# Fitting a nanobody to the strands of a YolD-like protein

Beta strands pose a mixed chemical problem for a binder. Their backbone groups need well-aligned hydrogen-bond partners, while oily side chains that favor burial sit beside charged ones that favor water. The site here, on a YolD-like protein from Bacillaceae, is mostly strand and has just this mixture.

The target sequence: MKQLFPLHASIMVDSFDDIILDYEFSLVRLKENSIVCTYDQFVLEIQAESLHIKSMSSDRLHLHVQNLQFFNLTRKEKTV

The starting nanobody: QVQLVEYGGGSVQAGGYLRLSCVASGSLDDILYVGWYRQAPGKERELVASIFSSGSTKYADSVKGRFTISRDNAKNTVYLQMNSLKPEDTAVYYCAALPKSDLNSLYWGQGTQVTVSS

Backbone model:
Amino acid sequence: MKQLFPLHASIMVDSFDDIILDYEFSLVRLKENSIVCTYDQFVLEIQAESLHIKSMSSDRLHLHVQNLQFFNLTRKEKTV
Amino acid sequence: QVQLVEYGGGSVQAGGYLRLSCVASGSLDDILYVGWYRQAPGKERELVASIFSSGSTKYADSVKGRFTISRDNAKNTVYLQMNSLKPEDTAVYYCAALPKSDLNSLYWGQGTQVTVSS
Repeated sequence: MKQLFPLHASIMVDSFDDIILDYEFSLVRLKENSIVCTYDQFVLEIQAESLHIKSMSSDRLHLHVQNLQFFNLTRKEKTV
Repeated sequence: QVQLVEYGGGSVQAGGYLRLSCVASGSLDDILYVGWYRQAPGKERELVASIFSSGSTKYADSVKGRFTISRDNAKNTVYLQMNSLKPEDTAVYYCAALPKSDLNSLYWGQGTQVTVSS
């Protein structure tokens, strides 16, 4: 088994239908056609005609969307 | 559908402790994710702690080392143990759950008030 070097935040978008977060995330809001997560130093907002979670674990989120309408990363970093 | 009821809120002095309970309808074995969230007046809701069916947990930086999330499947209950409470922990605390059978809807409890005074 190959040793993986340190985990890093990545976002995979396949055919604009499948979106994969492969790093620690926090679920902030979920609706039928939108999701808001924190992801690394960012807030990720996704809106589509329809959206659902295909799979979810503590460090991986796989979304499927139909007709992606909005994909936004905004830096959240506010040092406490 | 999942119904959630929070218990254990109240008023406590700074440095004190409280334990919140989130009781789910049906079995926790059918729930992938439970999160404790809080909302203070005039602020946005924030994640406090979460637990996955795998047992993995996450904590907001502001509560690490003070709060502990845990689950008791026999009682269909997820707990939030809150130690070393501070006035800034004052908020309405909500539990939310994502069932394995419906990953498209986050189900929310009604909330319980936690007030921490100096």

Residues are numbered sequentially along each chain, without an antibody numbering scheme. All structures and effects are computed, not measured, and come from comparing predicted interfaces. Each mutant is judged against the parent, the best design up to that point.

At the start, the binder's CDR1 and CDR2 loops gather around the target's Met56, while CDR3 reaches the target's Leu27, His52, Ile53 and Met56. In the binder's framework, Tyr37 hydrogen-bonds to the backbone of target Leu27, and Leu47 rests on target Ser26.

## The CDR3 loop

Introduced into the binder, tryptophan in place of Asn104 improves the predicted affinity. The asparagine touches only the target's His52, whereas the broad indole ring also reaches Glu32 and Leu51. Backbone hydrogen bonds appear nearby too, joining binder Leu103 to target Ile53 and binder Leu106 to target Leu30. The ring may both cover more surface and help seat the loop. This mutant becomes the parent.

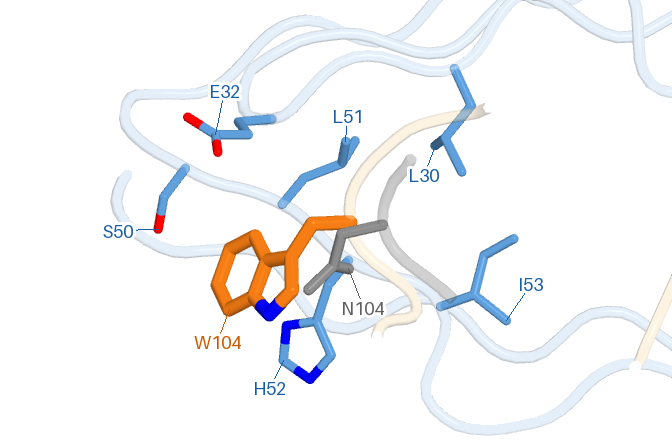
Tryptophan (orange) in place of Asn104 (gray), with target residues in blue, including Glu32, Leu51 and His52. Dashes in these pictures mark polar contacts in a single prediction; only those that persist from model to model count as bonds in the text.

Carrying lysine in place of the binder's Asp102, the modelled complex appears less stable than the parent. Neither side chain makes steady contact with the target, but binder Trp104 loses touch with target Leu51. Reversing the charge may shift the loop indirectly, and Asp102 stays.

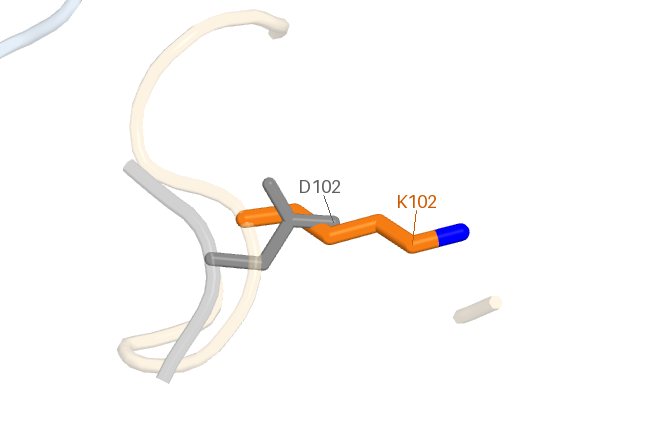
Lysine in place of Asp102, with no target residue close enough to draw.

With methionine in place of the binder's Trp104, predicted affinity decreases. Methionine still meets the target's Glu32 but gives up Leu51 and His52. A slim, flexible chain apparently cannot span the same surface as the ring, so the parent keeps tryptophan.

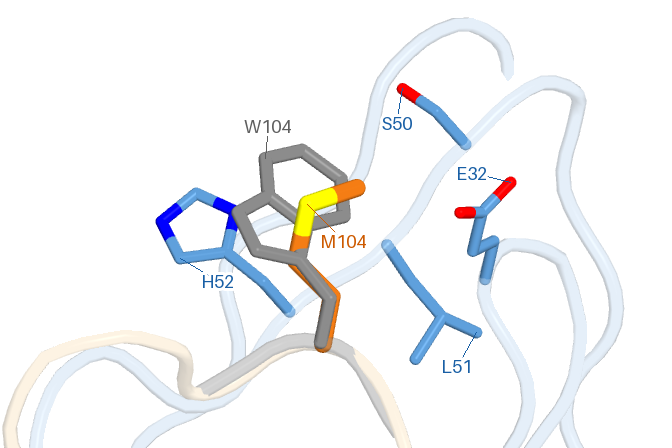
Methionine in place of Trp104, beside the target's Glu32, Leu51 and His52.

The mutant with arginine in place of the binder's Ser105 is predicted to bind better. Serine lies against the target's Lys31, while the longer arginine lies along Glu32 and forms a salt bridge with it. Pairing a positive group with that carboxylate is the likely source of the gain. The new parent carries both Trp104 and Arg105.

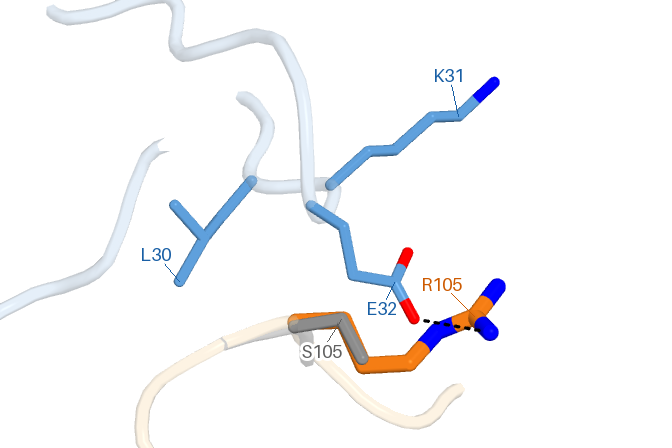
Arginine in place of Ser105, with the target's Leu30, Lys31 and Glu32.

## CDR1 and its fellow loops

The computed effect of methionine in place of the binder's Leu32 is detrimental. Both residues rest against the target's Met56, so the contacts alone do not explain the drop. Leucine, which has less flexibility to lose on binding, stays.

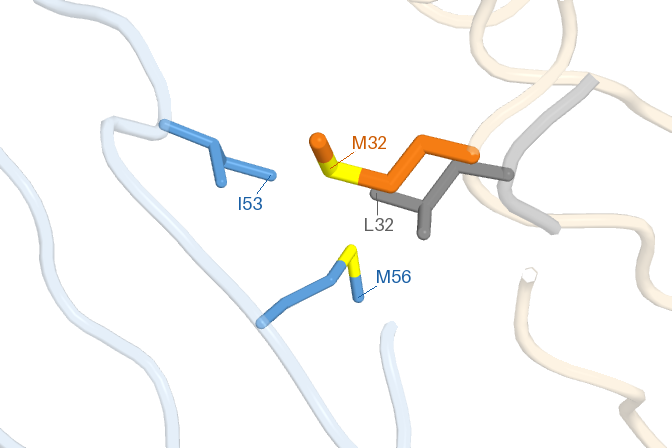
Methionine in place of Leu32, near the target's Ile53 and Met56.

With three binder replacements together, asparagine in place of Leu32, leucine in place of Lys58 and serine in place of Leu106, the predicted complex weakens sharply. The mutant has no reliable placement on the target, so we can only look at what it removes. In the parent, Leu32 covers target Met56, and Lys58 hydrogen-bonds to the backbone of target Phe25 and Ser58. Leu106 lies across target Leu27, Arg29 and Leu30. Oily cover and a hydrogen-bond donor go at once, and no single replacement can be blamed. None is kept.

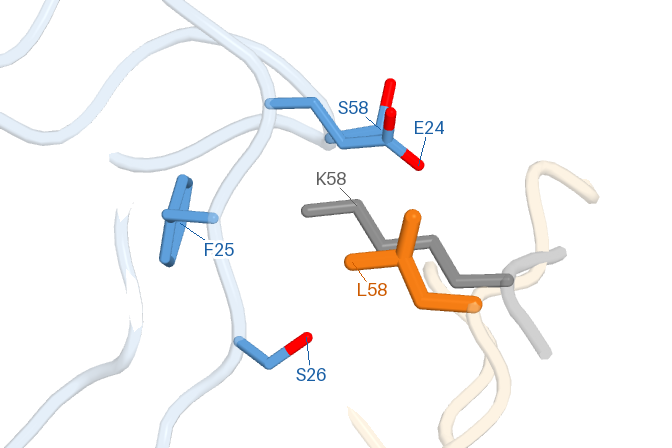
Leucine in place of Lys58, with the target's Glu24, Phe25, Ser26 and Ser58.

Introducing asparagine in place of the binder's Leu103 severely compromises the predicted affinity. Asparagine keeps the backbone bond to target Ile53, adds its own hydrogen bond to that backbone and touches target His52. Elsewhere, binder Phe52 gains target Phe25 and binder Leu98 gains Ile53. However, the binder's Tyr37, Trp104 and Arg105 lose their packing against the target's Val28, Leu51 and Glu32, respectively. The extra hydrogen bond seems poor payment for a polar amide against an oily isoleucine and a rearranged interface. Leu103 remains.

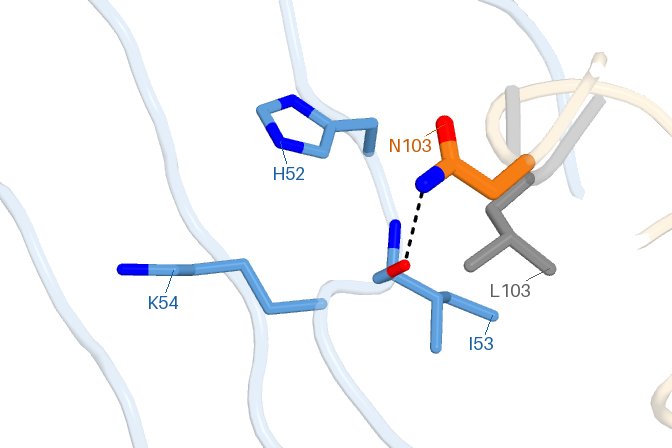
Asparagine in place of Leu103, beside the target's His52, Ile53 and Lys54.

Carrying serine in place of the binder's Tyr33, the complex appears far less stable in the prediction. The tyrosine ring spans the target's Leu27 and Met56, hydrophobic residues on different strands. With serine, the binding arrangement becomes uncertain, plausibly because the hydroxyl survives but the ring that covers that patch does not. The parent is unchanged.

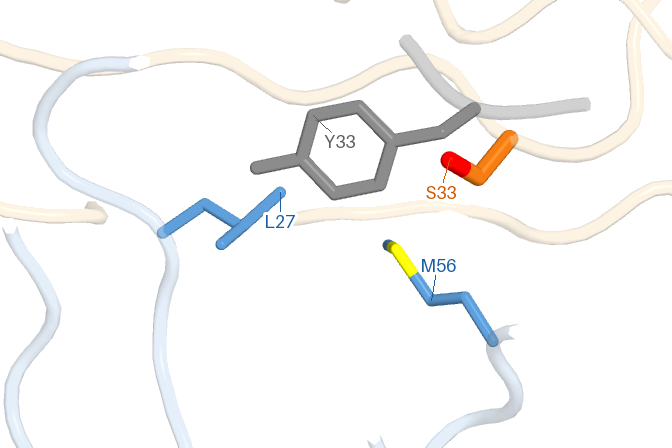
Serine in place of Tyr33, with the target's Leu27 and Met56.

When the binder takes tyrosine in place of Leu32, phenylalanine in place of Leu103 and glycine in place of Trp104, expected affinity falls steeply. No trustworthy complex emerges. The leucines that meet target Met56 and Ile53 both become bulkier rings. Glycine also removes the indole from target Glu32, Leu51 and His52, and may loosen a backbone that hydrogen-bonds to Glu32 in the parent. The effects cannot be separated here, and all three replacements are dropped.

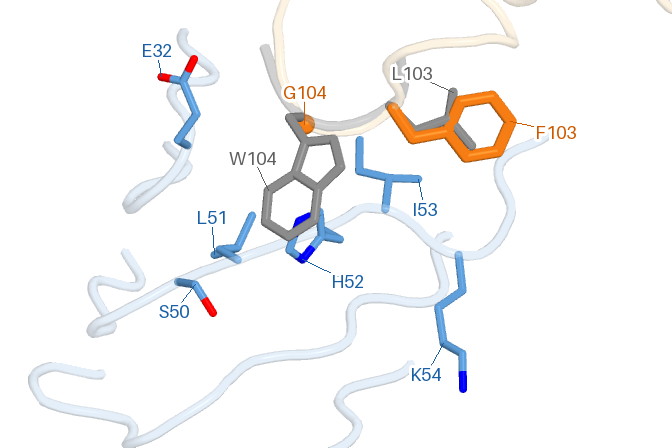
Glycine in place of Trp104 and phenylalanine in place of Leu103, near the target's Glu32, Leu51, His52 and Ile53.

## CDR3 beside the target's Ile53 strand

The mutant with lysine in place of the binder's Asp102, now made in the parent that has Arg105, is expected to bind worse. Again the position has no steady partner on the target, and again binder Trp104 leaves target Leu51. This time binder Arg105 also stops packing against target Glu32. The cost looks indirect, and the aspartate is retained.

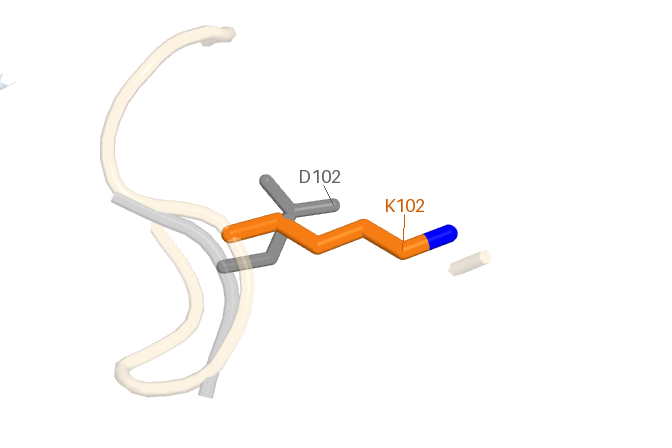
Lysine in place of Asp102, with no target residue near enough to appear.

The predicted effect of phenylalanine in place of the binder's Leu103, on its own, is strongly detrimental. The ring keeps both the packing and the backbone bond with target Ile53 and extends to target Lys54, but binder Arg105 loses its packing on target Glu32. The larger side chain may nudge the loop out of position, though the contact changes look modest for such a drop. It is not adopted.

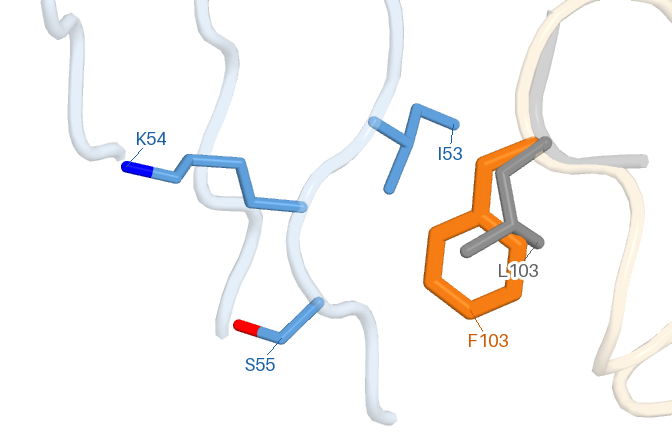
Phenylalanine in place of Leu103, with the target's Ile53, Lys54 and Ser55.

Owing to aspartate in place of the binder's Leu103, the modelled complex weakens greatly. Where leucine sits against target Ile53, this mutant cannot be positioned with confidence. A carboxylate is costly to strip of water, and an isoleucine side chain offers it nothing in return, which may explain the result. The parent stands.

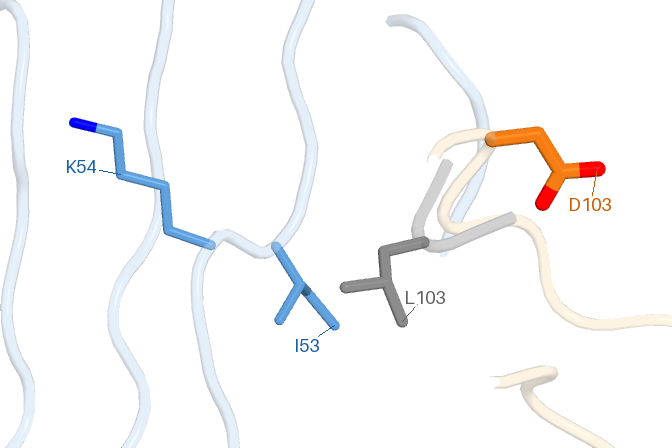
Aspartate in place of Leu103, laid onto the parent's pose beside the target's Ile53 and Lys54.

Introduced into the binder, isoleucine in place of Leu103 gives a much lower predicted affinity. It too leaves the docking unresolved, although it matches leucine in size and oily character. Isoleucine branches right beside the backbone, which could disturb the packing or the hydrogen bond to target Ile53. Together, the replacements at 103 suggest that shape matters as well as hydrophobicity, and leucine stays.

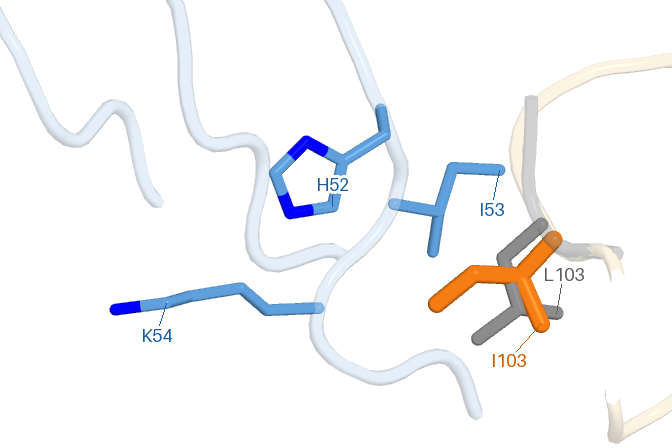
Isoleucine in place of Leu103, near the target's His52, Ile53 and Lys54.

## From CDR3 across to CDR2

Carrying tryptophan in place of the binder's Leu106, the modelled complex appears far less stable than the parent. The ring still touches target Leu27 and Leu30, but loses Arg29 and the backbone bond to Leu30. The backbone bonds from binder Leu103 to target Ile53 and from binder Trp104 to target Glu32 vanish too, as does the packing of binder Tyr37 on Leu27. New contacts, from binder Lys58 to target Phe25 and Ser26 and from Leu103 to target Ser55, do not compensate. The bulk seems to pry CDR3 from its backbone partners, and Leu106 is kept.

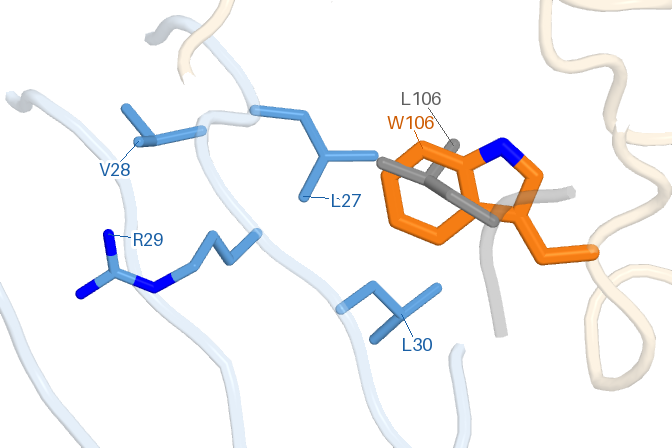
Tryptophan in place of Leu106, with the target's Leu27, Val28, Arg29 and Leu30.

With tryptophan in place of Tyr33, leucine in place of Phe52 and arginine in place of Leu106 in the binder, predicted affinity drops sharply. There is no dependable structure to inspect. The first replacement enlarges the ring over target Leu27 and Met56, and the second removes the ring that meets target Met56, Ser57 and Ser58. The third brings a positive charge to a spot lined by target Leu27, Leu30 and the like-charged Arg29. Any of these could contribute, and the set is discarded.

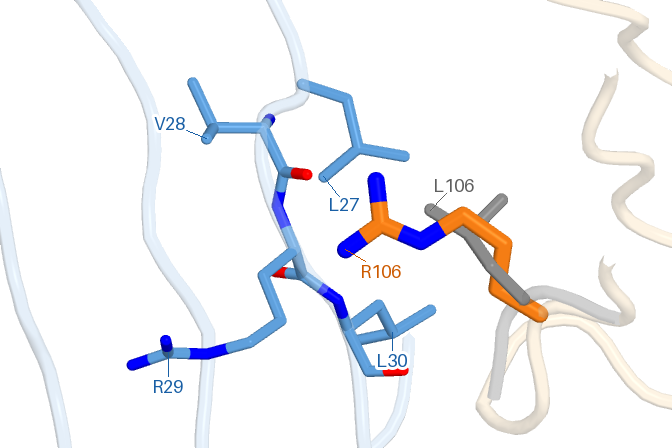
Arginine in place of Leu106, laid onto the parent's pose beside the target's Leu27, Arg29 and Leu30.

The mutant with leucine in place of the binder's Phe52, lysine in place of Asp102 and asparagine in place of Trp104 is predicted to bind better. Leu52 touches only target Ser57, giving up Met56 and Ser58, and Lys102 just grazes target His52. Asn104 loses target Leu51 but still lies against Glu32 and His52 and keeps the backbone bond to Glu32. Binder Arg105 gains contact with target Lys31.

These contacts do not readily explain the gain, and no replacement can take individual credit. In the predictions, lysine at 102 hurts both times it is tried alongside Trp104, and tryptophan beats asparagine in the starting design, so their effects appear to depend on context. All three replacements are carried forward.

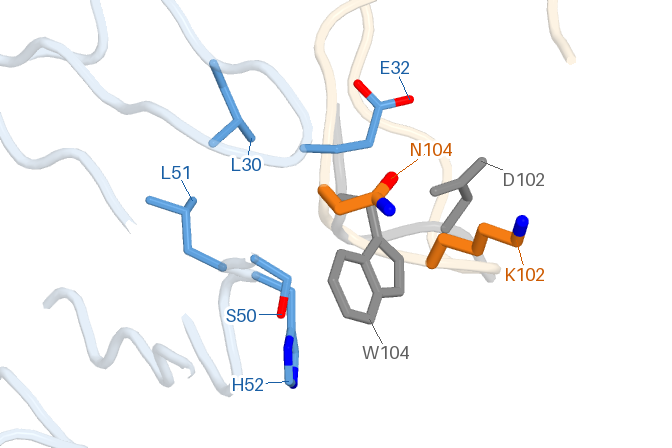
Asparagine in place of Trp104 and lysine in place of Asp102, with the target's Glu32, Leu51 and His52.

## What the target wants

That mutant is the best design overall, with a confidently modelled interface and much better predicted binding than the start. It differs from the starting nanobody by Leu52, Lys102 and Arg105, since position 104 has returned to asparagine.

Its sequence: QVQLVEYGGGSVQAGGYLRLSCVASGSLDDILYVGWYRQAPGKERELVASILSSGSTKYADSVKGRFTISRDNAKNTVYLQMNSLKPEDTAVYYCAALPKSKLNRLYWGQGTQVTVSS

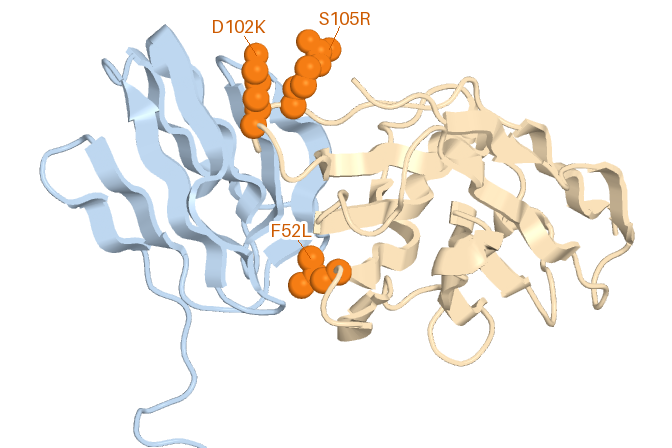
The whole final complex, with the target in pale blue, the binder in pale orange and the side chains that differ from the start as orange spheres.

The predictions favor a CDR3 that hydrogen-bonds backbone to backbone, from binder positions 103, 104 and 106 to the target's Ile53, Glu32 and Leu30. They favor leucine at 103 against target Ile53, leucine at 106 across target Leu27, Arg29 and Leu30, and arginine at 105 to pair with target Glu32. In CDR1, they prefer leucine at 32 on target Met56 and the tyrosine ring at 33 between Met56 and Leu27. The binder's Tyr37 and Lys58 add hydrogen bonds to the target backbone, though neither is tested alone.

Binder positions 52, 102 and 104 are best judged together: leucine, lysine and asparagine are favored as a set, while tryptophan does well at 104 alongside Phe52 and Asp102. The changes to avoid, by these predictions, are polar, charged, aromatic or beta-branched residues at 103, a bulky ring at 106, methionine at 32 and loss of the ring at 33.